Engineer: The target is ribosome-associated translation inhibitor RaiA from the DPANN group, possibly a single domain of it: MGIIYNRLKDLNAAETQEIKRLTEIAYEKFLRDFKKSKLIVDVHKFEKLGARAKYSIHLRLEDPSILLTAEEADWELPKALHKTIANLEEEVRKKVKKEISGKSGPKPFLE

The starting minibinder is: DYMSIEEALRILIRLLRRNAKYFPPEDLEFYIGILEYMLEERRAGRANEESDRETRSFARMMARDAKKAPEVYRVLRRFLNQ

In silico complex, binder last:
Amino acid sequence: MGIIYNRLKDLNAAETQEIKRLTEIAYEKFLRDFKKSKLIVDVHKFEKLGARAKYSIHLRLEDPSILLTAEEADWELPKALHKTIANLEEEVRKKVKKEISGKSGPKPFLE
Amino acid sequence: DYMSIEEALRILIRLLRRNAKYFPPEDLEFYIGILEYMLEERRAGRANEESDRETRSFARMMARDAKKAPEVYRVLRRFLNQ
Repeated sequence: MGIIYNRLKDLNAAETQEIKRLTEIAYEKFLRDFKKSKLIVDVHKFEKLGARAKYSIHLRLEDPSILLTAEEADWELPKALHKTIANLEEEVRKKVKKEISGKSGPKPFLE
Repeated sequence: DYMSIEEALRILIRLLRRNAKYFPPEDLEFYIGILEYMLEERRAGRANEESDRETRSFARMMARDAKKAPEVYRVLRRFLNQ
């Protein structure tokens, strides 16, 4: 359980702290619904000529019962982070909503 | 049929140049520059499992940006879905 960070080596200290701060806040919320979960954070920083970078963030919430993912990109790291976290929070909300309302809903019938 | 990573990189560079009108010039320059770097590393024998994952991640990002460029989008989707 906990947060696993991948590919932080290409980030500066400020970028690394921003990622850790926001993902820790998000993970604390996810633990309320999925107590045995871990959060895997993959950060891809694509750079050209040392000045311009585009950030791609992939989040994976792994729990014995579920696997949820989100991935977004942006030229600004905070924007990429916030978008990816928001998308993962939406996936969590959908999953929790399904469990509360039971397993109602049409099932495919293949006979 | 199967599209190798090197083949995908070569095709994408060509298609981006041919479809430049669908992209802001600075974005186009960025995409081509990264793809050329990845192709050069692969041809030099410096590609590995980590760089392959990075190339696929870059392709997924490009697919989000290339939806309005049909030739580019189709190659990206083919590469990513195989």

Analyst: All structures and binding changes here are computed predictions, not experimental observations.

Engineer: What does Y37→Q + E54→V do to the binder?

Analyst: The predicted effect is strongly positive, so this becomes the current lead. On binder helix 3, E54 pairs with target R7 but sits near the like-charged D10. Valine drops that charge and rests against target H44 and F46. On helix 2, Q37 grazes target E47, K48 and L49, where tyrosine had no lasting contact, and binder I34 now reaches F46. Neither change can take sole credit.

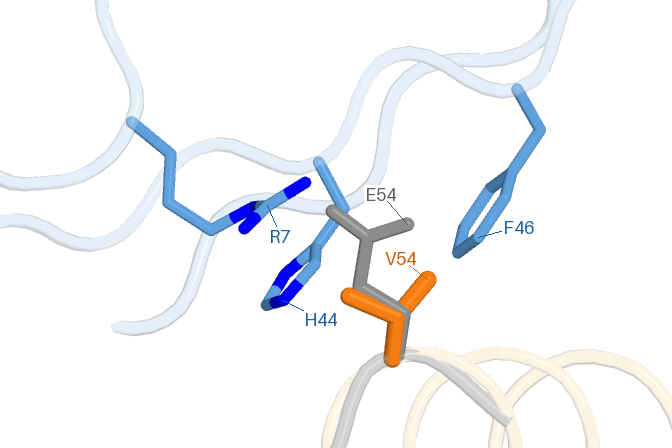
E54→V beside target R7, H44 and F46, with the old side chain gray, the new one orange and target residues blue. These views use one predicted model apiece and draw its polar contacts as dashes; only those that persist from model to model count as bonds in the text.

Engineer: How about M61→F?

Analyst: It is predicted to be very damaging. From helix 3, methionine nestles against target F46, K54 and A73. With phenylalanine, the binder has no reliable placement, perhaps because a rigid ring cannot fit where a flexible chain does.

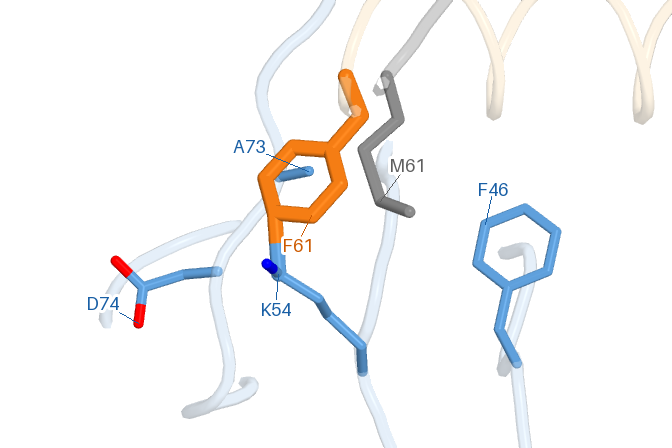
M61→F with target F46, K54, A73 and D74.

Engineer: And F58→K, on the same helix?

Analyst: Expect it to hurt badly. Binder F58 lies against target F46, and lysine leaves the binding arrangement uncertain. A charge is probably a poor substitute in this nonpolar contact.

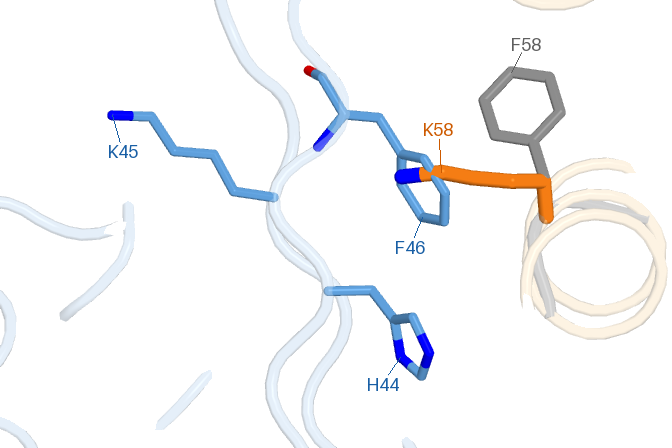
F58→K laid onto the earlier design's pose, near target H44, K45 and F46.

Engineer: What happens with V54→H?

Analyst: This is predicted to be advantageous and becomes the current lead. Histidine keeps valine's contacts with target H44 and F46, reaches R7, and hydrogen-bonds to both R7 and H44. Binder S57 loses its hydrogen bond to H44, but a ring offering both surface contact and polar partners seems to outweigh that.

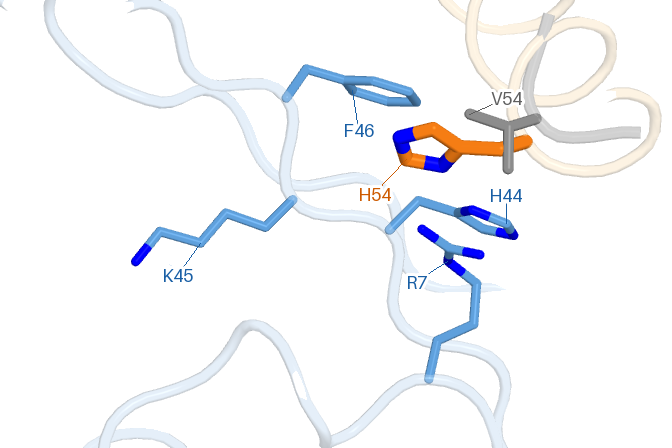
V54→H among target R7, H44, K45 and F46.

Engineer: What about D65→Q?

Analyst: The predicted effect is strongly negative. D65, on helix 3, forms a salt bridge with target K54, while neutral glutamine finds no stable partner. Binder Q37 gains a hydrogen bond to the backbone of target E47, which apparently cannot replace the charge pair.

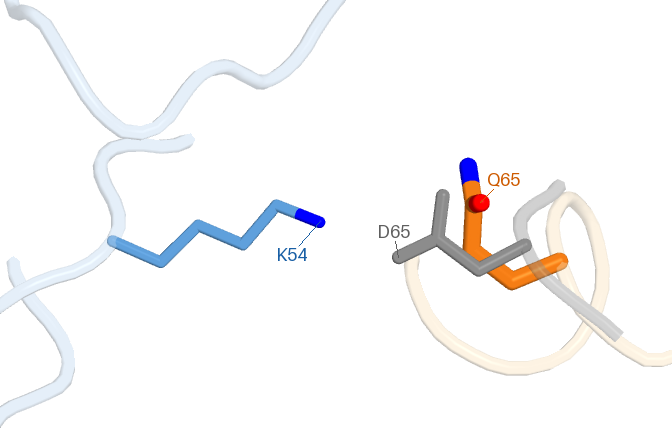
D65→Q beside target K54.

Engineer: How does Q37→L fare?

Analyst: It is expected to hurt considerably. Glutamine only brushes target E47 and K48, yet with leucine no dependable complex emerges. Such light contacts do not explain so large a loss.

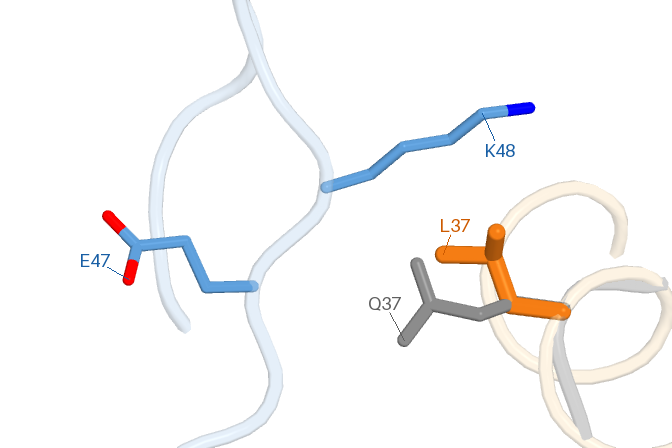
Q37→L laid onto the earlier design's pose, near target E47 and K48.

Engineer: And R64→K?

Analyst: It is predicted to be tolerated, with no real gain, so R64 stays. This helix 3 arginine touches target E71 and forms a salt bridge with it. Lysine hydrogen-bonds to the E71 backbone and pairs with E72 instead. Either positive side chain appears to suit this acidic patch.

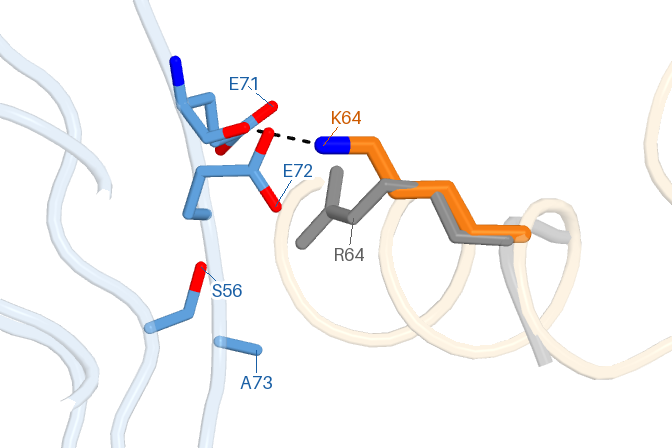
R64→K with target S56, E71, E72 and A73.

Engineer: What comes of Y31→F + F58→W?

Analyst: The predicted effect is negative. On helix 2, removing the hydroxyl of Y31 removes its hydrogen bond to target K54. Tryptophan at 58 still meets target F46. The lost bond, the bulkier ring or both could be responsible.

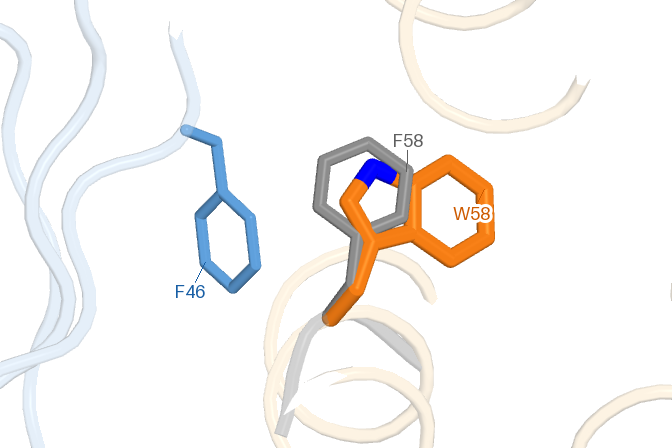
F58→W beside target F46.

Engineer: What does F58→K do now that the binder carries H54?

Analyst: Again it is predicted to be highly damaging. With the aromatic contact to target F46 removed, the binder cannot be placed with confidence. The histidine evidently offers no rescue.

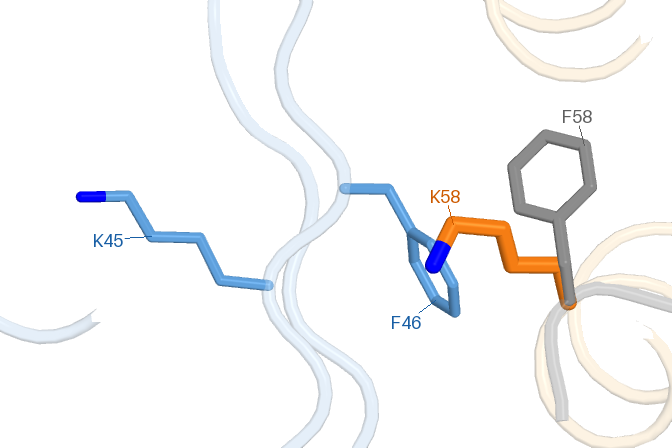
F58→K laid onto the earlier design's pose, near target K45 and F46.

Engineer: How about F30→I + F58→Y?

Analyst: The pair is expected to hurt greatly. F30, on helix 2, touches target F46, K54 and W75; isoleucine trades K54 for A51. Y58 leaves F46, hydrogen-bonds to target H44 and lies against K54, Y55, S56 and A73. The binder shifts, separating its M38 from target F46 and breaking its D27 salt bridge to target R52. The new contacts seem to come at the expense of the original fit.

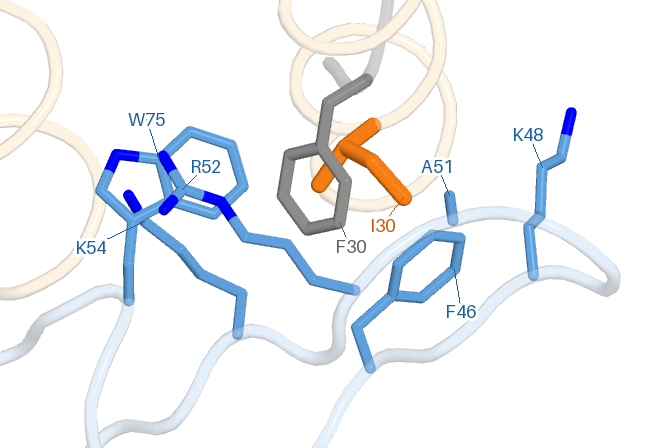
F30→I with target F46, K48, A51, R52, K54 and W75.

Engineer: And Q37→A + R64→L?

Analyst: Here the predicted effect is sharply negative. Alanine loses glutamine's faint contacts, and leucine touches target E71 and E72 but cannot form a salt bridge. Despite some new contacts elsewhere, binder I34 and M38 lose target F46, and binder E50 loses target R7. The blame cannot be divided between the changes.

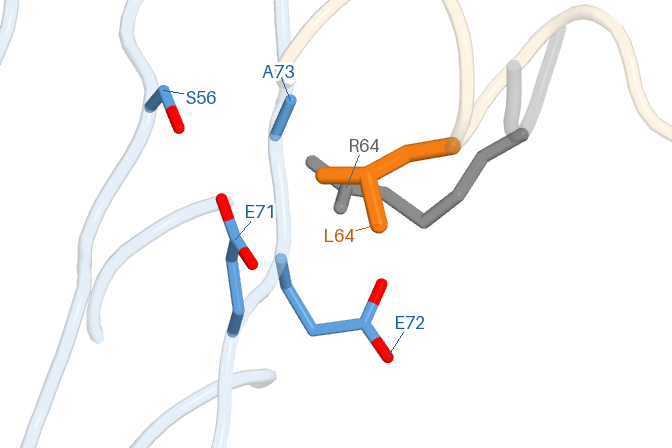
R64→L with target S56, E71, E72 and A73.

Engineer: What does S57→V give?

Analyst: It is expected to help, and this candidate becomes the current lead. From helix 3, serine touches target H44, whereas valine touches both H44 and F46. Its compact, branched side chain plausibly extends the nonpolar cover over those rings.

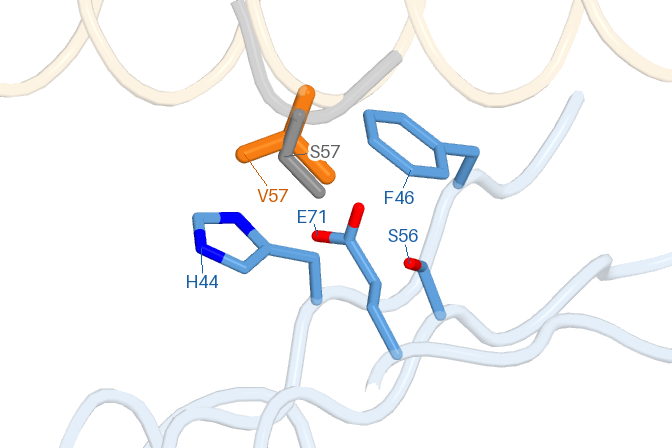
S57→V near target H44, F46, S56 and E71.

Engineer: What about V57→Y + R64→Y?

Analyst: That is predicted to be severely damaging. Y57 keeps target H44 but exchanges F46 for H58. Y64 gives up the salt bridge to target E71 and gains no lasting contact. Either loss could matter.

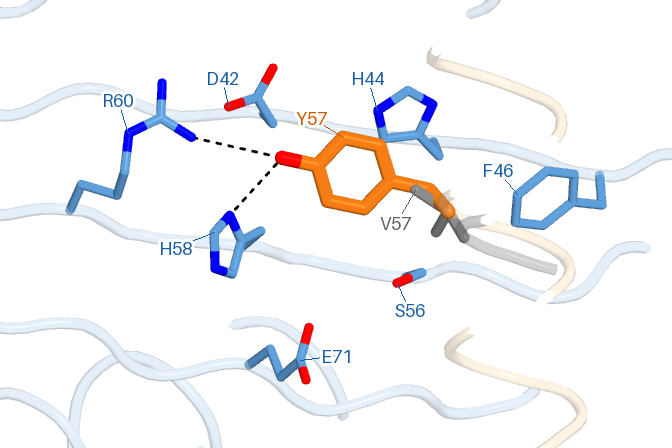
V57→Y with target D42, H44, F46, S56, H58, R60 and E71.

Engineer: And D65→E?

Analyst: The predicted effect is neutral, so D65 stays. Glutamate preserves the salt bridge to target K54. Together with the glutamine result, this suggests that charge matters more here than length.

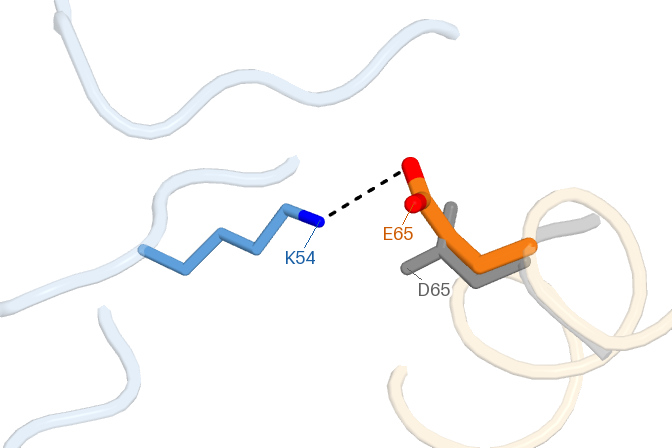
D65→E beside target K54.

Engineer: How does E26→Y fare?

Analyst: It is predicted to be tolerated without improving on the current lead, which keeps E26. This helix 2 glutamate only skims target R52. Tyrosine lies against R52 and W75 and hydrogen-bonds to the R52 backbone. However, binder D27 and E29 lose their salt bridges to target R52 and K48, so gains and losses may cancel.

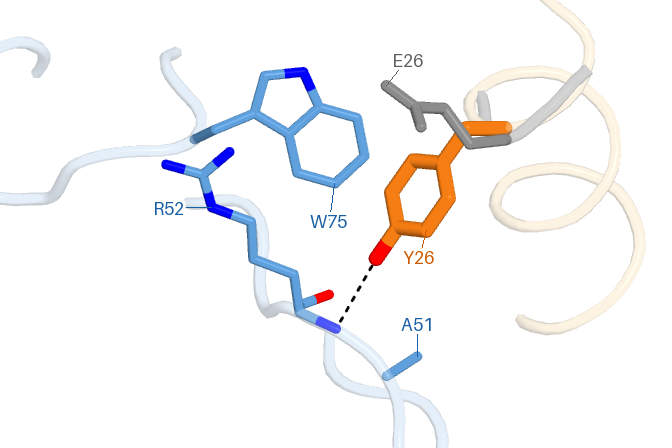
E26→Y near target A51, R52 and W75.

Engineer: What happens with F30→I + I34→M?

Analyst: A large negative effect is predicted. On helix 2, F30 contacts target F46, K54 and W75, while I34 contacts F46, E47 and K48. With both replaced, no trustworthy arrangement remains. Both candidates containing F30→I fare badly, which hints that the ring matters, though neither isolates it.

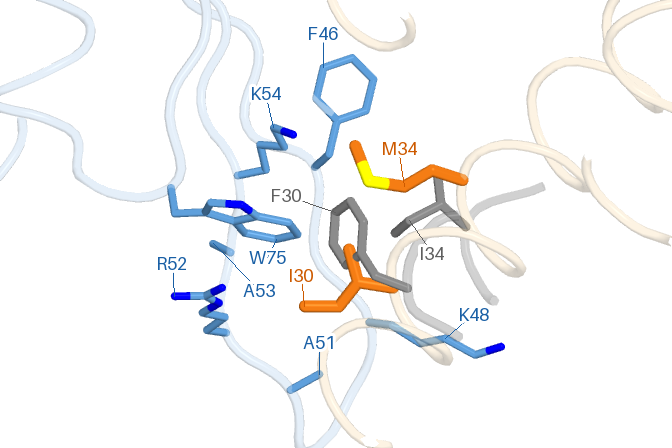
F30→I + I34→M with target F46, K48, A51, R52, A53, K54 and W75.

Engineer: Which design is best overall?

Analyst: The one carrying Y37→Q + E54→H + S57→V, predicted to be far better than the start, with a confidently modelled interface: DYMSIEEALRILIRLLRRNAKYFPPEDLEFYIGILEQMLEERRAGRANEESDRHTRVFARMMARDAKKAPEVYRVLRRFLNQ

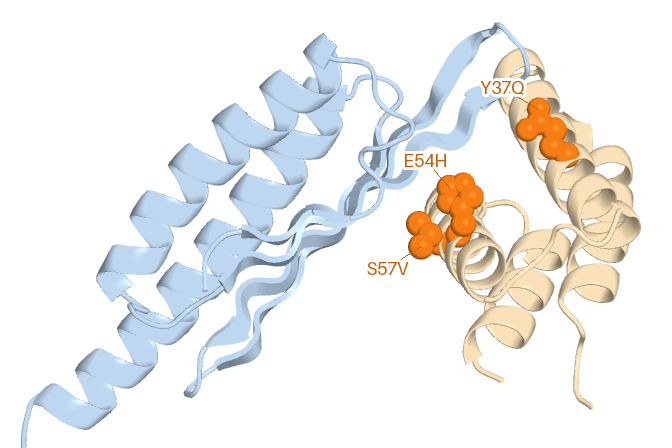
The whole final complex, with the target pale blue, the binder pale orange and side chains that differ from the start as orange spheres.

Engineer: What does this target want from a binder?

Analyst: The predictions favor a close nonpolar fit around F46, on the target's strands, supplied by binder F30, I34, M38, V57, F58 and M61. Shape appears to matter: phenylalanine at 58, flexible methionine at 61 and compact valine at 57. Beside these, histidine at binder 54 adds hydrogen bonds to target R7 and H44.

Around that center, they favor complementary charges: an acid at binder 65 for target K54, and arginine or lysine at 64 for target E71 or E72. Binder D27, E29, E50 and R60 also pair with target R52, K48, R7 and E71, respectively, though none is changed directly.

The predictions argue against lysine at 58, phenylalanine at 61, leucine at 37 and neutralizing 65. Less certainly, because they come from paired changes, they also disfavor replacing F30, dropping the Y31 hydroxyl, enlarging 57 or 58, and removing the charge at 64.